Biochemist: The target is the transcriptional regulator MraZ from Rhodobacterales: MAVGFAGTYHQKVDGKGRVSVPLKMRRVIEAGDPDWDTEKGGTVHLVFGSHLKGYVQGYTVAQFARLEERILSLKESNPMRDRMQRMILGKSTPLDVDKSGRTILPKEIREKLGVDDAGMDLRYVGLGDRFEVWPAPDYVERVEVEDEAWLAEQGEGFNLLAALAED

The starting binder is this nanobody, numbered sequentially along its chain: QVQLVESGGGLVQAGGSLRLSCAASGFTVSDNNMYWYRQAPGKEREWVAAILPVGGILRYADSVKGRFTISRDNAKNTVYLQMNSLKPEDTAVYYCNVEIANPNNLADEYWGQGTQVTVSA

Here is the predicted structure of the unmutated complex.
């Protein structure tokens, strides 16, 4: 089974921030957490920096450690290093997830997503080395519509997978 | 219909070995996290071992590390627990457990009936 996040899932968060991670994503979080406890659960890292407009990114413990290592390996002269440190490492939080994938989104994450006391429908999207959590209507409007428009601009016979051969 | 059937329990002297089997039907063992639990008389059920398909990861409770090995045979749709260097403290009913995705993409949990392991001094 692949070690990265894949697929799209629908979940609901309630007004107090209670939500469950979809089972197939919980399995990736489990596999990516060397300290996962089968009875108590473990940790997922959420990033909520200002570069993410109304959504958050999630990483397993292992994925976040690799991201952190890459950022800290940038030369001190790289002007992006300090910005990435503030926007990615500084705007991140470890989040406890129980063995069933249940968790409570902290205030910063609820504010980022726009969750009020009525709760919200969420879209979880696996992107391999991370996942994203969106308000469901925003994902449709900003991602799916944009992707469809982009595809409509490509020529007849366009092959998305052909881009892999360019590297 | 999801079913889990444990077998291979019995009476064994301390220091001996047993191999438990969990025959599964209604789902594919290689696609799901599979677990062994045990329950000693008068105690709560406790986790023993897990085999995770994602990453090919094996996990064990501290009390059994180095003595127990979880494995699976995909052709037989069966999970095993090889128990070596058995101690009287390992005496318990051993249960097989799986979590399977439901239509809401959360987990439904299933348990077998259990198999008794008794380790005599």

Structural biologist: All structures and outcomes here come from comparing computed predictions, and none is measured.

Biochemist: Is Leu106 to Pro, in CDR3, an upgrade over the starting binder?

Structural biologist: No, it's a large predicted downgrade. Leu106 only grazes target Gln11, Ser20, Val21 and Leu23, yet with proline the binder can't be placed reliably. Proline's constrained backbone may distort the loop.

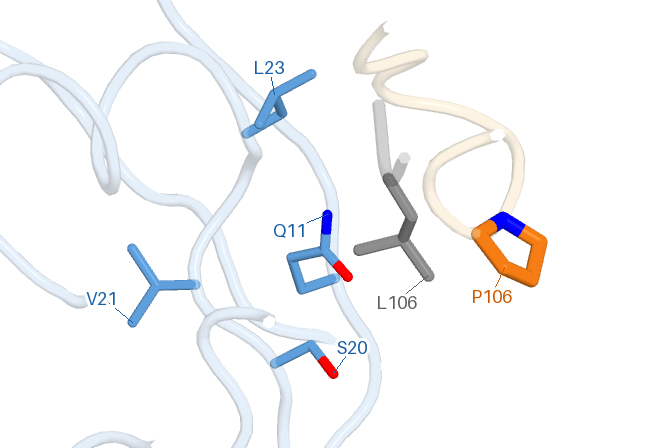
Leu106 to Pro overlaid on the earlier pose, with the old side chain gray, the new one orange, and target Gln11, Ser20, Val21 and Leu23 blue. In every panel, a dashed line is a polar contact in that particular model; the discussion ignores those that don't recur across predictions.

Biochemist: Would Ile57 to Phe, in CDR2, make it bind any differently?

Structural biologist: Yes, far more weakly in the prediction. Isoleucine rests against target Ala31, whereas phenylalanine hardly reaches it, and binder Asn104 loses a backbone hydrogen bond to target Gln11. The broad ring probably fits this spot poorly.

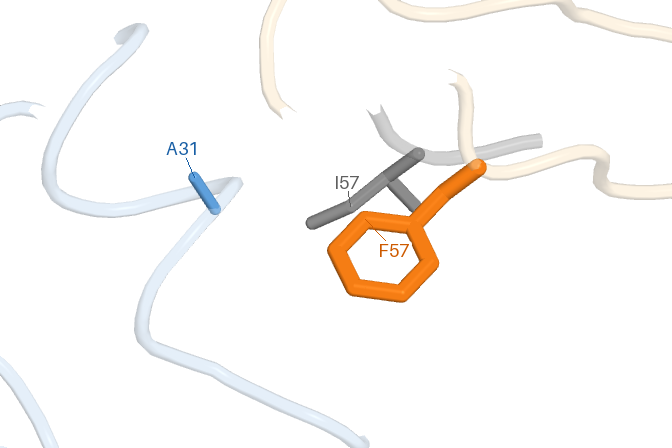
Ile57 to Phe, with target Ala31.

Biochemist: Could Asp31 to Glu, in CDR1, give a tighter hold?

Structural biologist: No, the modelled hold stays similar. Both residues make a backbone hydrogen bond to target Arg27, which seems indifferent to the side chain's length.

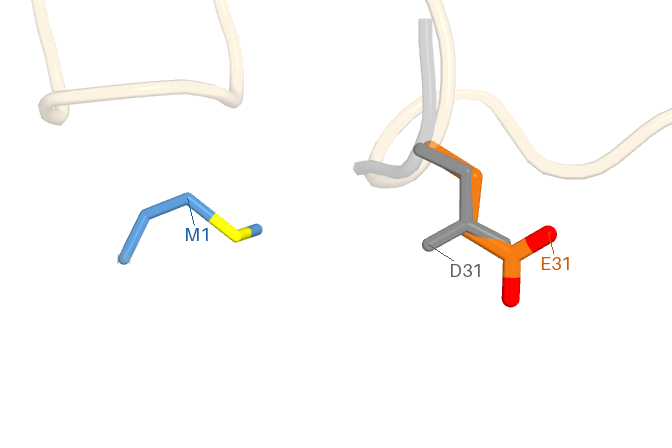
Asp31 to Glu, with target Met1.

Biochemist: Is Asn105 to Gly, in CDR3, an upgrade for binding?

Structural biologist: No, it's a predicted downgrade. The main-chain hydrogen bond with target Leu23 survives, but packing against target Tyr9 goes, as do backbone hydrogen bonds from binder Asp31 and Asn104 to target Arg27 and Gln11. Glycine offers no side chain to pack and may also loosen the loop.

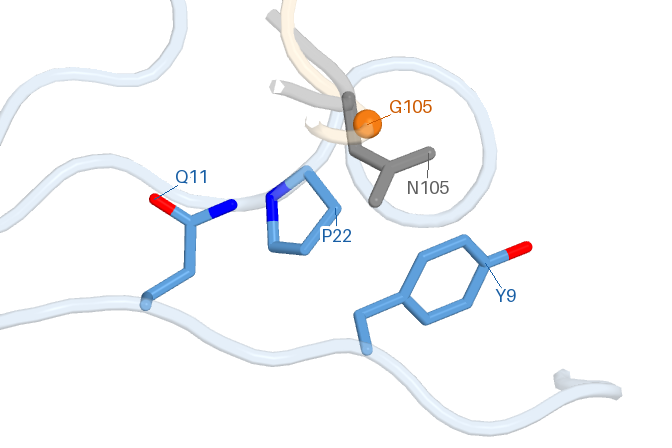
Asn105 to Gly, with target Tyr9, Gln11 and Pro22.

Biochemist: Would Tyr35 to Leu, in CDR1, change how strongly it binds?

Structural biologist: Yes, it's expected to bind more weakly. The tyrosine lies against target Thr38, while leucine just brushes it, plausibly because it has less reach.

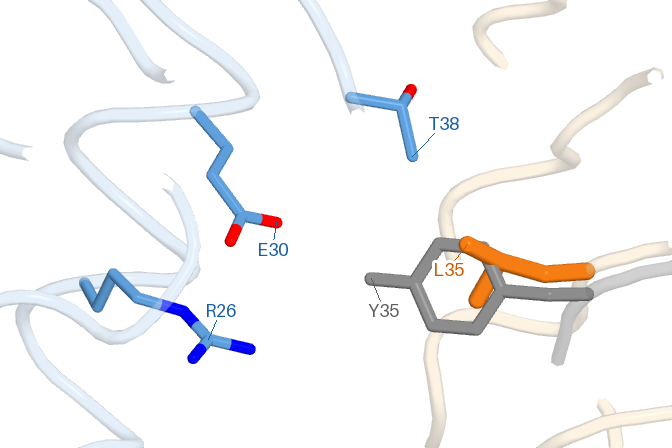
Tyr35 to Leu, with target Arg26, Glu30 and Thr38.

Biochemist: Could Tyr35 to Ile tighten the hold?

Structural biologist: No, the computed hold is looser. Isoleucine keeps the contact with target Thr38, and new packing appears elsewhere on target Arg27, Ala31 and Asp37. However, binder Asp31 and Asn32 lose hydrogen bonds to target Arg27, and binder Arg59 loses one to target Glu30. Touching Thr38 is apparently not enough to replace tyrosine.

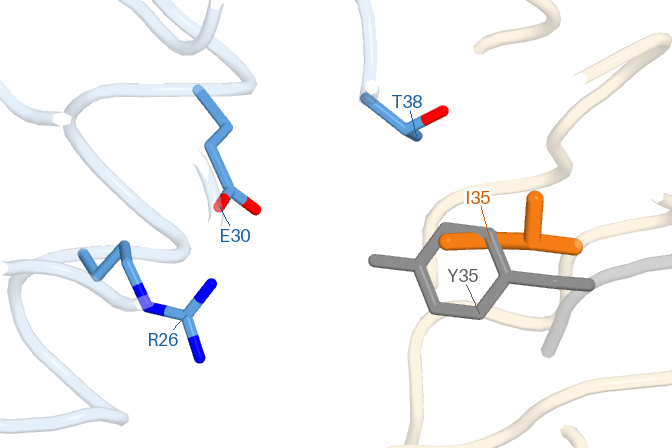
Tyr35 to Ile, with target Arg26, Glu30 and Thr38.

Biochemist: Is Ala101 to Glu, in CDR3, an upgrade?

Structural biologist: Yes, it's a predicted upgrade, and this variant becomes the running best. Alanine only skims target Leu23. Glutamate packs against target Leu23 and Lys24 and forms a salt bridge with the lysine, so both length and charge probably help. Binder Asn33 also gains a hydrogen bond to target Arg27, and binder Leu106 settles against target Ser20.

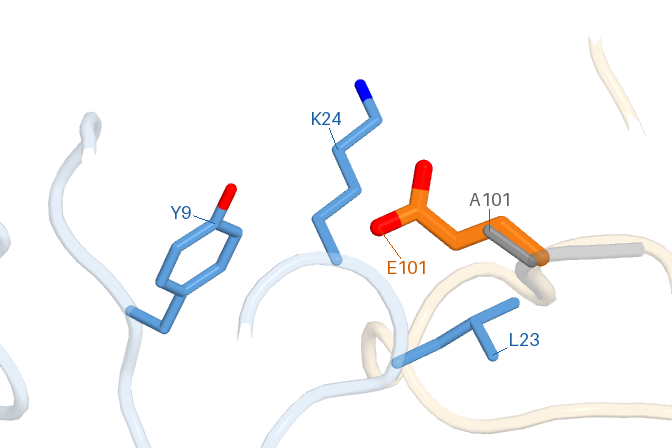
Ala101 to Glu, with target Tyr9, Leu23 and Lys24.

Biochemist: Would Gly55 to Ser, in CDR2, leave it binding any differently from the running best?

Structural biologist: No, essentially no differently, as modelled. Neither residue makes a lasting contact with the target, and glycine stays.

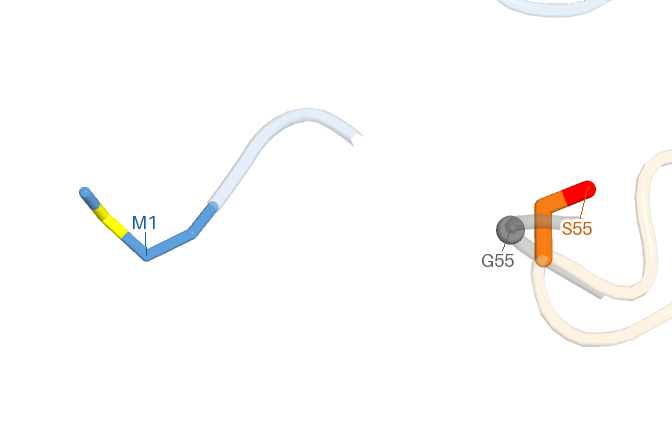
Gly55 to Ser, with target Met1.

Biochemist: Could Glu101 to Gln give a tighter hold?

Structural biologist: No, a looser one is predicted. Glutamine still lies against target Leu23 and Lys24, but the salt bridge disappears, along with the contacts recently gained by binder Asn33 and Leu106. Since the two side chains are similar in size, this points to the negative charge as important.

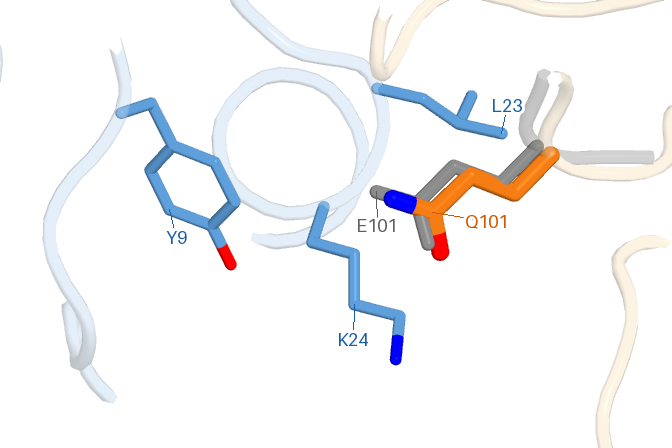
Glu101 to Gln, with target Tyr9, Leu23 and Lys24.

Biochemist: Is Ala107 to Leu, in CDR3, an upgrade over the running best?

Structural biologist: No, it's a steep downgrade in predicted binding. Alanine sits against target Leu23, and the leucine variant yields no trustworthy binding arrangement. There may be room for little more than a methyl group.

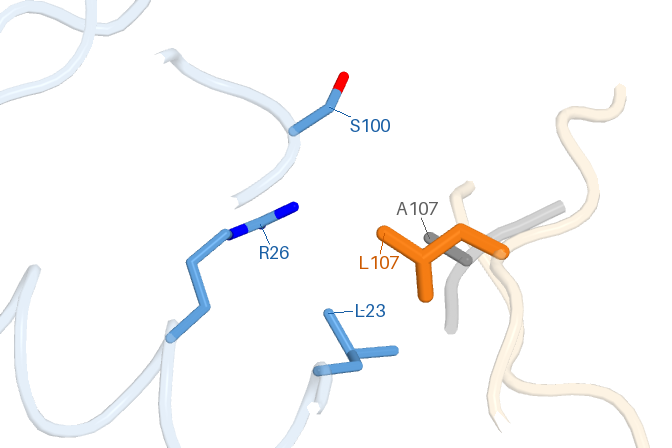
Ala107 to Leu overlaid on the earlier pose, with target Leu23, Arg26 and Ser100.

Biochemist: Would Glu99 to Asp, in CDR3, make it bind differently?

Structural biologist: Yes, more strongly by prediction, so Asp99 joins Glu101 in the running best. Aspartate keeps the salt bridge with target Arg26 and adds packing on target Leu23 and a backbone hydrogen bond to target Arg27. Binder Tyr35 gains a hydrogen bond to target Glu30, while binder Tyr37 and Leu52 meet target Glu39 and Ala31. The shorter acid may draw the surfaces together, although binder Asp31 and Asn33 lose their bonds to Arg27, and binder Glu101 slips off Leu23.

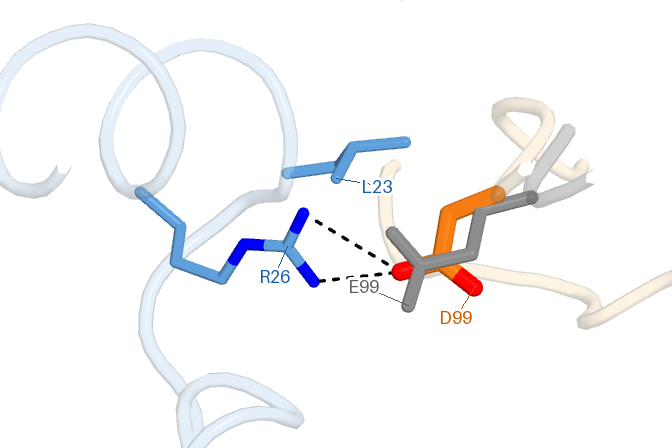
Glu99 to Asp, with target Leu23 and Arg26.

Biochemist: Could Ile100 to Val, next door, tighten the hold?

Structural biologist: No, the modelled hold is looser. Either residue only grazes target Leu23. Binder Leu52 loses its packing on target Ala31, while binder Asp31 regains its bond to target Arg27, so the contacts don't clearly explain the result.

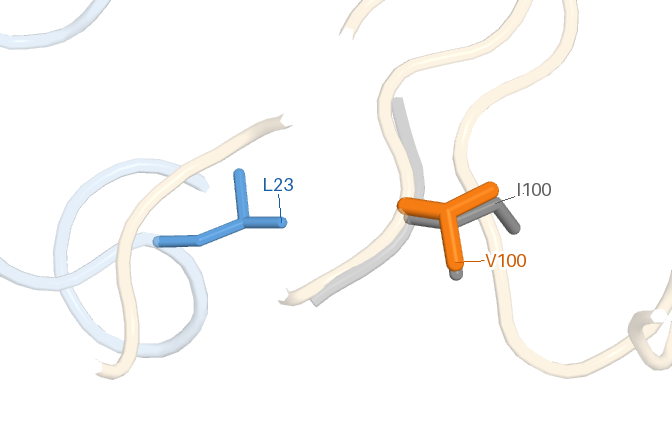
Ile100 to Val, with target Leu23.

Biochemist: Is Leu106 to His an upgrade?

Structural biologist: No, it's a large computed downgrade. Leucine now rests on target Ser20, and with histidine no dependable complex emerges. Together with the proline variant, this suggests that the site needs leucine's particular shape and nonpolar character.

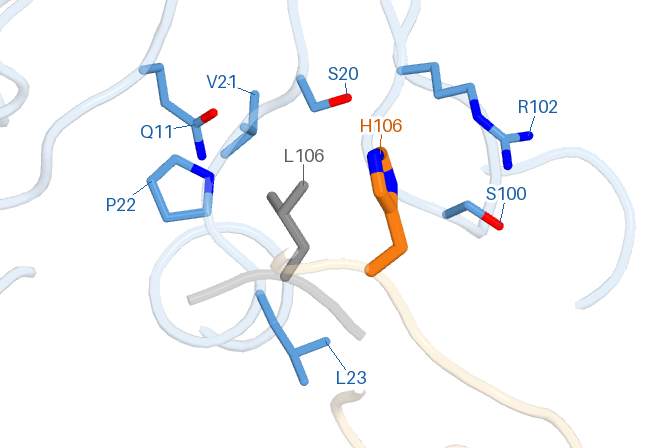
Leu106 to His, with target residues including Gln11, Ser20, Val21 and Leu23.

Biochemist: Would Pro53 to Val, in CDR2, alter binding?

Structural biologist: Yes, it's predicted to bind more strongly, and the edit is carried forward. Neither residue steadily touches the target, but neighbouring binder Val54 gains packing on target Arg27 and Val28, and binder Asp31 recovers its backbone hydrogen bond to Arg27. Removing proline's constraint may let the loop settle against that target helix.

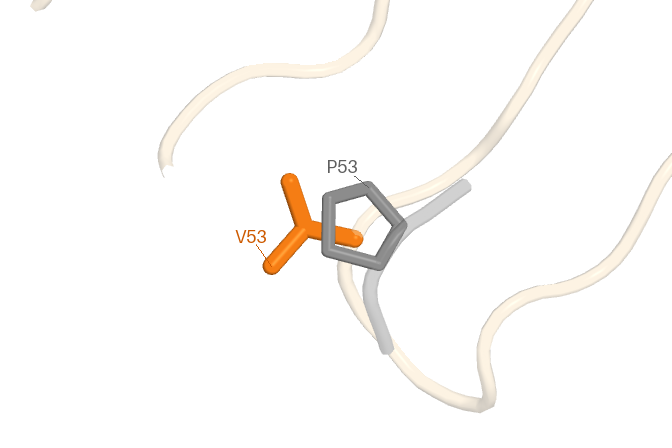
Pro53 to Val, with no target residue near enough to draw.

Biochemist: Could Asn105 to Asp give a tighter hold?

Structural biologist: No, the expected hold stays similar, and asparagine remains. Aspartate preserves the packing on target Tyr9 and the main-chain bond with target Leu23, though binder Trp47 loses a backbone hydrogen bond to target Glu39. Given the glycine result, shape seems to matter more here than charge.

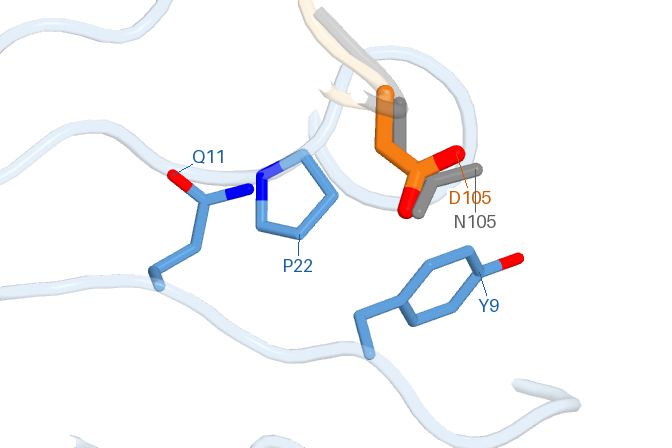
Asn105 to Asp, with target Tyr9, Gln11 and Pro22.

Biochemist: Is Arg59 to Asn, in CDR2, an upgrade?

Structural biologist: No, it's a severe predicted downgrade. Arginine hydrogen-bonds to the backbone of target Glu30, Ala31 and Asp33, while asparagine makes no consistent contact. It probably lacks the reach and the array of donors needed to engage those carbonyls.

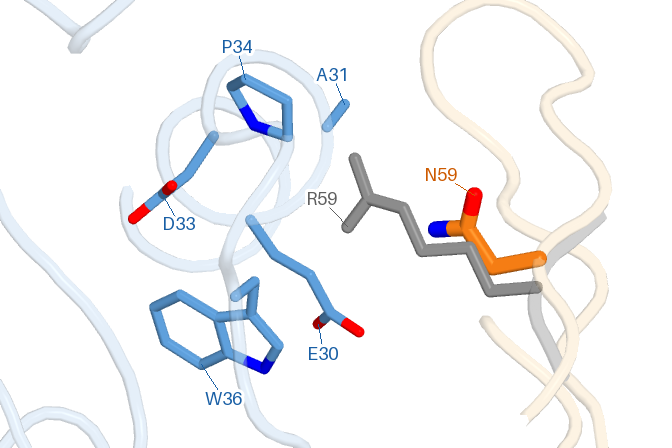
Arg59 to Asn, with target Glu30, Ala31, Asp33, Pro34 and Trp36.

Biochemist: Would Tyr35 to Trp leave it binding any differently?

Structural biologist: Yes, more weakly, as computed. Tryptophan packs against target Trp36, Thr38 and Lys99 but gives up tyrosine's hydrogen bond to target Glu30, and binder Trp47 loses its backbone bond to target Glu39. Extra bulk apparently can't replace the fit of tyrosine's ring and hydroxyl.

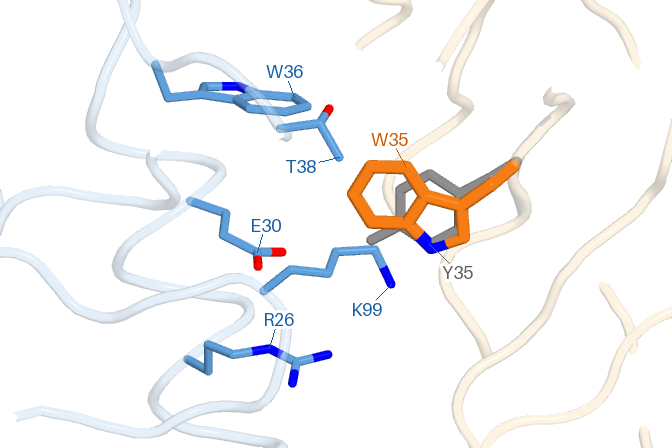
Tyr35 to Trp, with target Arg26, Glu30, Trp36, Thr38 and Lys99.

Biochemist: Which design is best overall?

Structural biologist: The one combining Ala101 to Glu, Glu99 to Asp and Pro53 to Val. Its interface is confidently modelled, and its predicted binding is far better than the starting binder's.

Its sequence is: QVQLVESGGGLVQAGGSLRLSCAASGFTVSDNNMYWYRQAPGKEREWVAAILVVGGILRYADSVKGRFTISRDNAKNTVYLQMNSLKPEDTAVYYCNVDIENPNNLADEYWGQGTQVTVSA

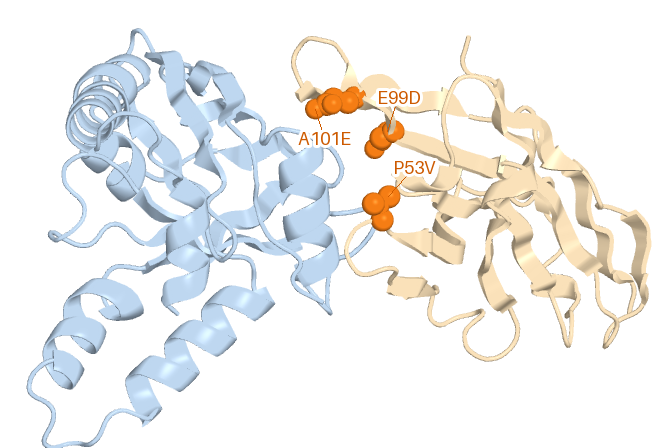
The final complex, with the target pale blue, the binder pale orange and side chains that differ from the start as orange spheres.

Biochemist: What does this target want from a binder?

Structural biologist: The predictions favor acids in CDR3 facing the target's basic residues: a short aspartate at 99 for Arg26 and a glutamate at 101 for Lys24. In the same loop they favor asparagine or aspartate at 105 against target Tyr9, leucine at 106 against target Ser20, and a small alanine at 107 against target Leu23, with isoleucine kept at 100.

Around target Glu30 and Ala31, they favor binder Tyr35 for packing and hydrogen bonding, Ile57 for nonpolar contact, and the long Arg59 for reaching the backbone. Valine at binder position 53 seems to help indirectly, through its neighbour.

On the binder, they weigh most heavily against proline or histidine at 106, added bulk at 57 or 107, and a short replacement for Arg59. They also disfavor neutralizing Glu101, removing the side chain at 105, and exchanging Tyr35 for an aliphatic residue or a larger ring.